Side-chain swaps in a minibinder for a Bacteroidota heavy metal transporter

The target was a heavy metal transporter from Bacteroidota, or possibly one domain of it. The site lay mainly along a helical stretch near the end of the chain, and the binder was a 94-residue minibinder that faced it chiefly with helices 2 and 4. All structures were modeled, and the changes in binding are estimates that no experiment has checked.

Target sequence: MKTIQVENLKCGGCANTIKKALLSFEGINAVEINVDSSEVIIDTDNEQLLSDVKKKLSSLGYPEIGENNTVLKKAKSYVSCAVGRI

Starting binder: HLSKKERKRIAMYIVHSRIVNVLRREMGKEARDMVDHLANAIWKALDQKSEESIIRIEKRLIDLAYEMARKFKAGDEDGWMNVLMEFMDVLLAQ

On helix 2 of the starting binder, D33 formed a salt bridge with target K76, while H37 lay against target L60, K76 and V79 and hydrogen-bonded to S80 and the K76 backbone. Binder helix 4 set a row of hydrophobic side chains, W80, M81, L84, M85, M88 and L92, along the target from V71 to I86. Each design was made from, and compared with, the best one so far, called the reference.

1. A45I raised predicted affinity. On binder helix 2, the alanine had hardly reached I86, the loop residue at the end of the target, whereas isoleucine packed against it. The larger hydrophobic side chain probably covered I86 well enough to offset packing lost elsewhere, at target L72, A82 and V83. This design became the reference.

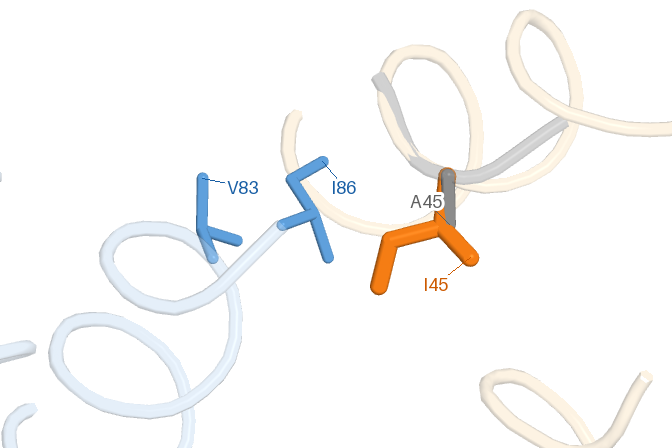
A45I, with the old side chain in gray, the new one in orange, and target V83 and I86 in blue. Throughout, dashed lines are the polar contacts of just the one model drawn; some don't hold up in repeat predictions, and the text doesn't count them.

2. With L38H, predicted affinity fell sharply. The leucine on helix 2 had rested on target V79, and the variant could not be placed reliably on the target. A polar imidazole ring was probably a poor partner for valine, whose side chain offers no hydrogen bonds. L38 was kept.

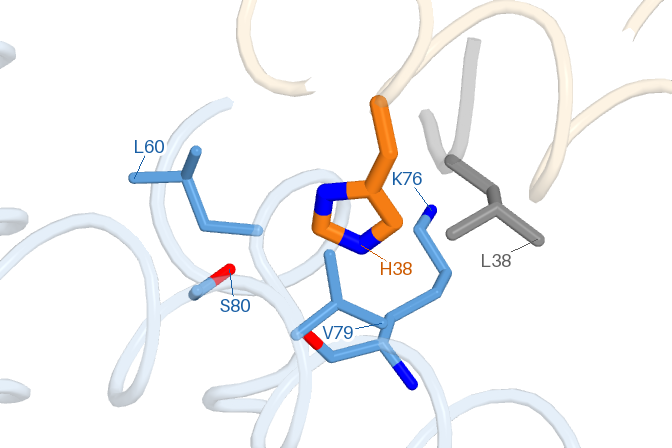
L38H, laid onto the reference pose, with target L60, K76, V79 and S80.

3. M88Y caused a large fall in predicted affinity. Methionine had fitted against target Y78 and V79 from helix 4, but tyrosine left no dependable model of the complex. Its broad, rigid ring may not have suited a space that a flexible chain could occupy. The reference was unchanged.

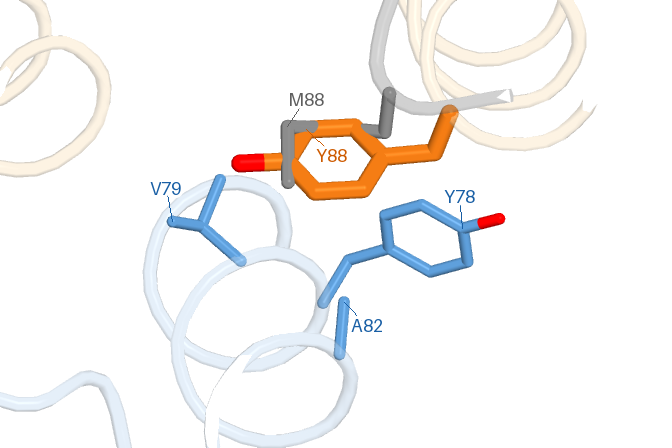
M88Y beside target Y78, V79 and A82.

4. For H37Q+M88Q, predicted affinity fell steeply, and the binder's position became uncertain. Glutamine at 37 may have failed to reproduce the ring's packing and hydrogen bonds, while at 88 it put a polar amide where methionine had met target Y78 and V79. Either swap could have been responsible, and neither was retained.

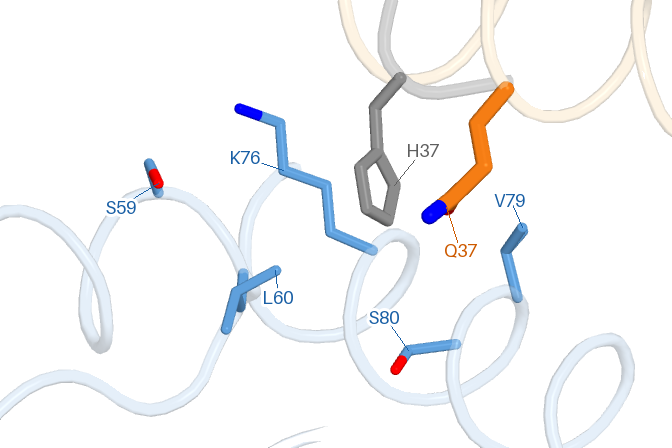
H37Q with target S59, L60, K76, V79 and S80.

5. H37D+M88W also sent predicted affinity far below the reference and was dropped. No trustworthy arrangement emerged from which to read new contacts. Aspartate is shorter than histidine and negatively charged, and tryptophan is much bulkier than methionine, so both could have disturbed the fit around target V79.

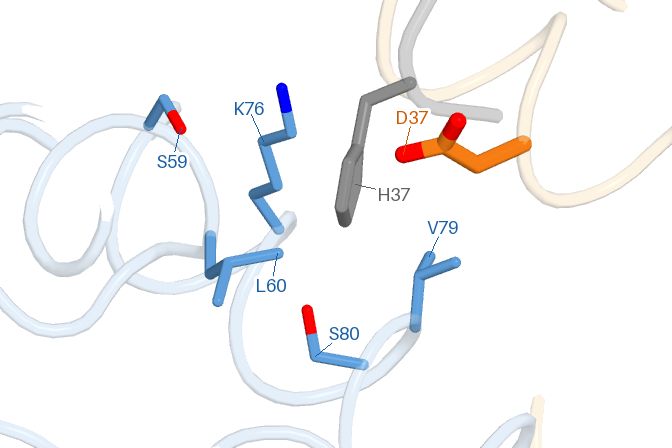
H37D among target S59, L60, K76, V79 and S80.

6. The pair I45A+F72Y lowered predicted affinity greatly. Alanine gave up the packing on target I86, although the tyrosine on helix 3 gained contact with target L72 and binder L92 settled against target A82 and I86. Design 1 suggested that losing isoleucine explained part of the fall, but the contacts revealed no added penalty from tyrosine. I45 and F72 stayed.

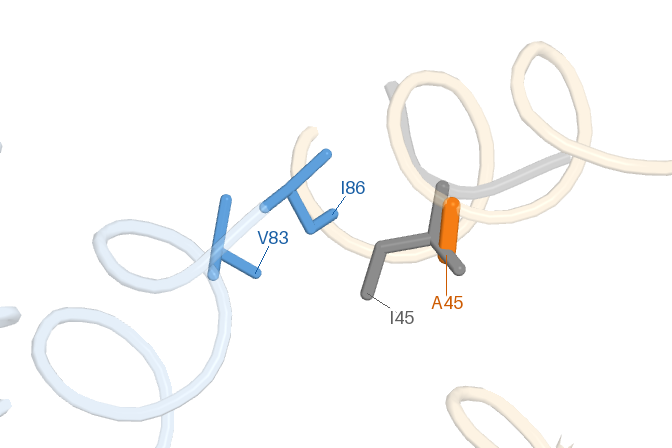
I45A opposite target V83 and I86.

7. Predicted affinity fell with H37D+K44Y. Aspartate formed a salt bridge with target K76 but lost the histidine's packing and hydrogen bonds, and binder L38 and M88 came away from target V79. Farther along helix 2, Y44 lay on target V83 and I86, which lysine had only brushed. The central losses seemed to outweigh this gain and new packing at target L72, though the swaps were not tested separately. Both were discarded.

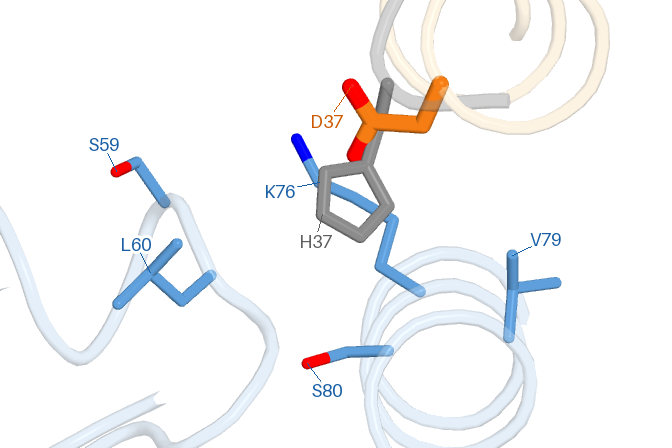
H37D near target S59, L60, K76, V79 and S80.

8. L92M brought a rise in predicted affinity. Near the end of helix 4, the reference leucine had only grazed target A82 and I86, and methionine packed on both. Its longer, unbranched chain presumably reached this hydrophobic patch more easily. M92 joined I45 in the reference.

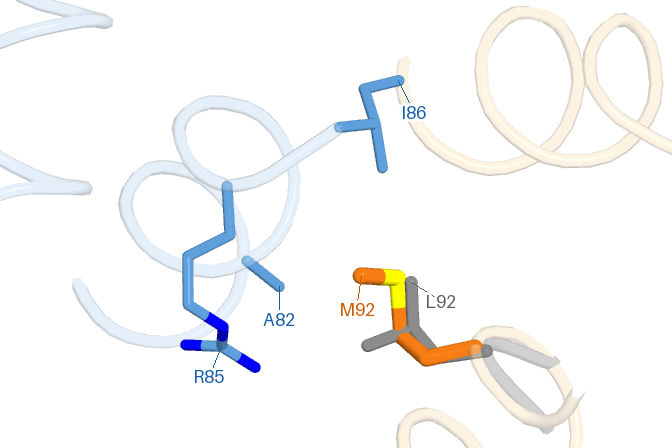
L92M with target A82, R85 and I86.

9. After M88A, predicted affinity fell markedly, and no convincing bound arrangement was found. A methyl group probably could not span the distance to target Y78 and V79. Read alongside design 3, this suggested that position 88 tolerated neither a very small side chain nor a large aromatic one. The swap was rejected.

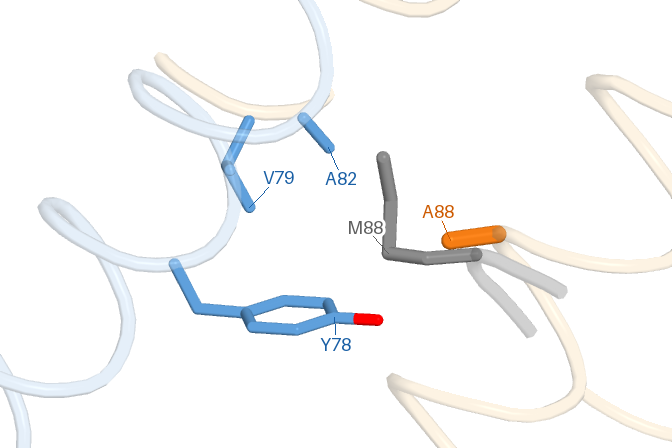
M88A facing target Y78, V79 and A82.

10. D89K left predicted affinity about the same. The aspartate on helix 4 had made only marginal contact with target Y78, and lysine found no lasting partner. Reversing the charge apparently mattered little at the rim of the interface, and the reference kept D89.

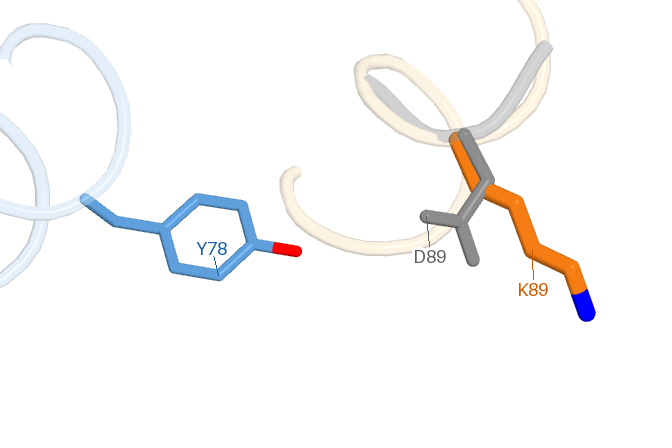
D89K near target Y78.

11. M85K made no appreciable difference to predicted affinity. Lysine lay against target Y78 from helix 4, as methionine had. Its methylene groups could plausibly supply similar packing while the charged tip stayed in water. The swap was not carried forward.

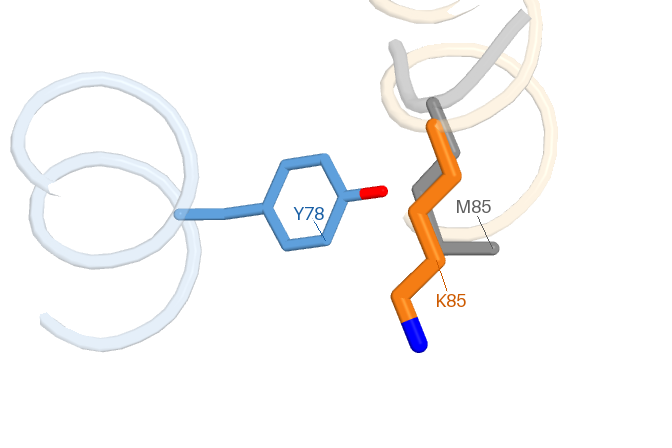
M85K beside target Y78.

12. With H37Y+M88L, predicted affinity rose. Tyrosine kept the contacts with target L60, K76 and V79 and both packed on and hydrogen-bonded to S80, although the bond to the K76 backbone was lost. Leucine stayed on target Y78 and exchanged V79 for A82. Elsewhere, binder M81 gained target V71 and K74, binder M92 gained target R85, and binder L84 left target V79. Helix 4 may have seated better, but neither swap could be credited alone. Both entered the reference.

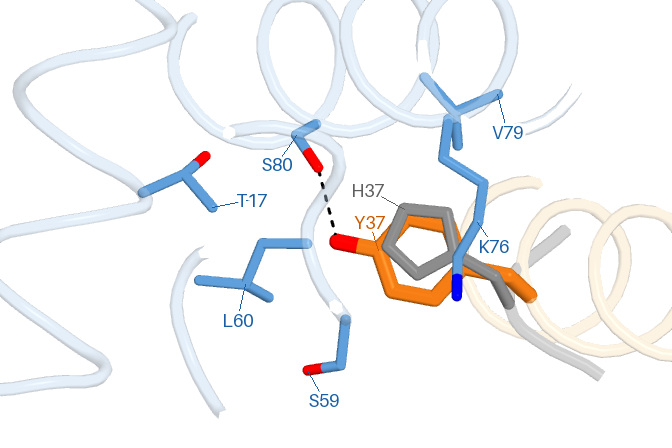
H37Y with target T17, S59, L60, K76, V79 and S80.

13. Y37H+A41G raised predicted affinity further. Histidine recovered the hydrogen bond to the backbone of target K76 while retaining one to S80, and binder L84 gained packing on target Y78. Glycine on helix 2, like the alanine before it, scarcely met target V79 and V83. The restored bond was a plausible cause, although removing a methyl group might also have let the helices sit closer. This design became the reference, with L88 still in place.

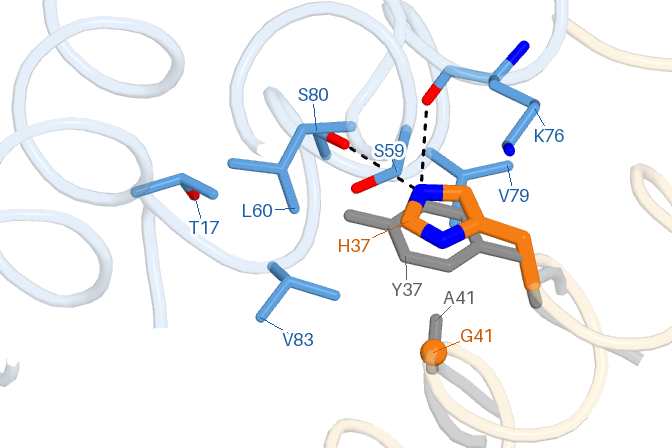
Y37H+A41G with target residues including L60, K76, V79, S80 and V83.

14. Predicted affinity fell when L84Y was introduced on helix 4. Tyrosine preserved the packing on target A75 and Y78 and added a hydrogen bond to the A75 backbone, and binder I45 reached target V83. However, binder M81 lost target V71 and K74. The ring may have displaced neighboring packing at a cost greater than the new bond repaid, and L84 was retained.

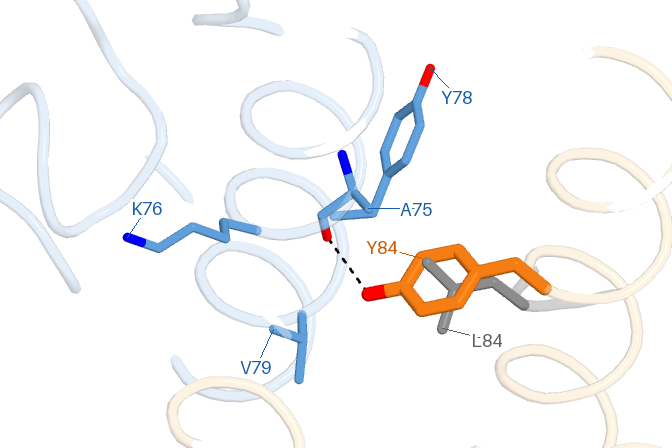
L84Y against target A75, K76, Y78 and V79.

15. With W80L, predicted affinity held roughly steady. Tryptophan on helix 4 had covered target V71, L72 and A75, whereas leucine reached only V71. Binder F72 now packed on target L72, which may have compensated for the smaller side chain. The reference kept W80.

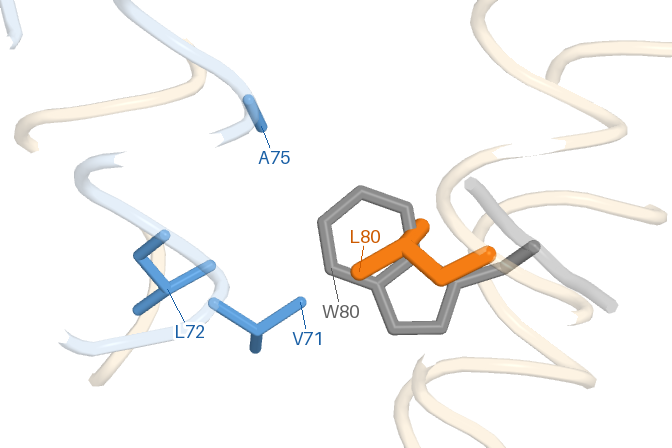
W80L with target V71, L72 and A75.

16. The reversal M92L had little effect on predicted affinity. Leucine held target A82 but not I86, and binder I45 gained contact with target A82. The advantage of methionine in design 8 therefore seemed to depend on its surroundings, which now included binder G41 and L88. M92 remained in the reference.

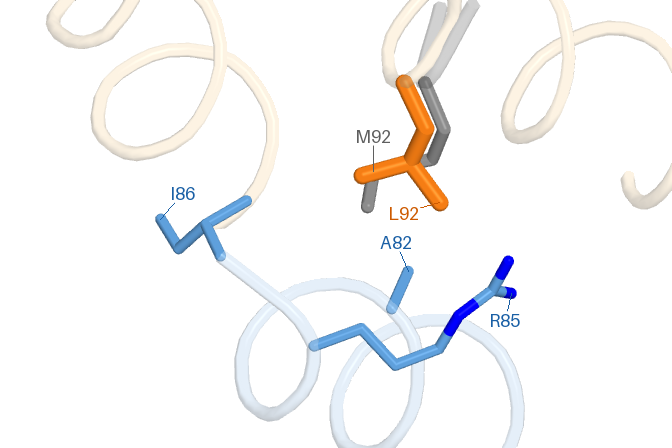
M92L beside target A82, R85 and I86.

17. Q48F left predicted affinity essentially level. Both glutamine and phenylalanine packed on target I86 from helix 2. With binder I45 and M92 already on that residue, an aromatic ring probably had little more surface to bury. Q48 was kept.

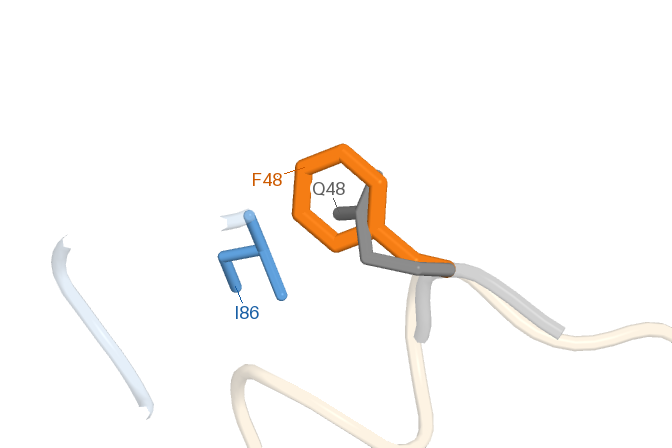
Q48F next to target I86.

18. M34Q+M81F produced a steep fall in predicted affinity. On helix 2, glutamine retained target L72 and K76 but lost A75. On helix 4, phenylalanine retained target K74, A75 and Y78 but lost V71. Binder L84 also came off target Y78, while binder L88 gained target V79. A polar amide among hydrophobic neighbors, a rigid ring in place of a flexible chain, or both may have spoiled the fit. Neither swap was adopted.

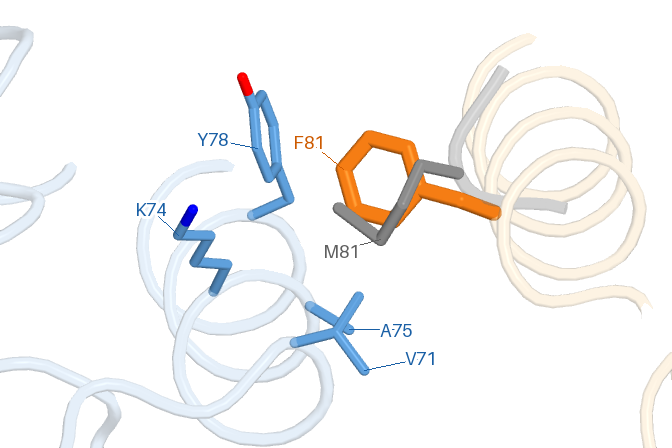
M81F with target V71, K74, A75 and Y78.

The best design overall was design 13, which differed from the start by A41G+A45I+M88L+L92M. Its predicted affinity was far above that of the starting binder, and its interface was modeled with confidence.

Final binder: HLSKKERKRIAMYIVHSRIVNVLRREMGKEARDMVDHLANGIWKILDQKSEESIIRIEKRLIDLAYEMARKFKAGDEDGWMNVLMEFLDVLMAQ

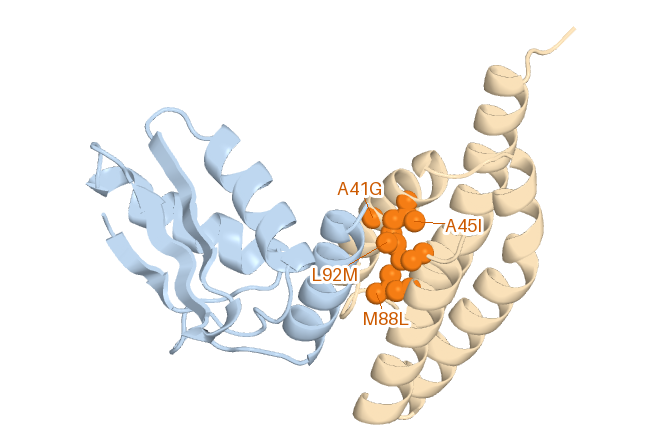
The final complex, with the target in pale blue, the binder in pale orange, and the side chains that differ from the start as orange spheres.

The predictions favored a binder that laid two largely hydrophobic helices along the site, around a well-placed polar anchor. That anchor was binder H37, which combined packing on target L60, K76 and V79 with hydrogen bonds to S80 and the K76 backbone. Tyrosine was workable there, whereas aspartate and glutamine appeared only in paired swaps that lowered predicted affinity. Nearby, the best design retained binder M34 and the salt bridge from binder D33 to target K76.

Around this anchor, the models preferred medium-sized, nonaromatic hydrophobic side chains on the binder: leucine at 38 against target V79, isoleucine at 45 against target I86, leucine at 84 against target A75 and Y78, and leucine or methionine at 88 against target Y78. Binder M81 extended that surface, and at 92 methionine matched or bettered leucine, depending on context. Binder positions 48, 80, 85 and 89 tolerated the swaps tried without benefiting. The predictions argued against histidine at 38, alanine at 45 or 88, and large aromatic rings at 84 or 88, as well as the pair M34Q+M81F.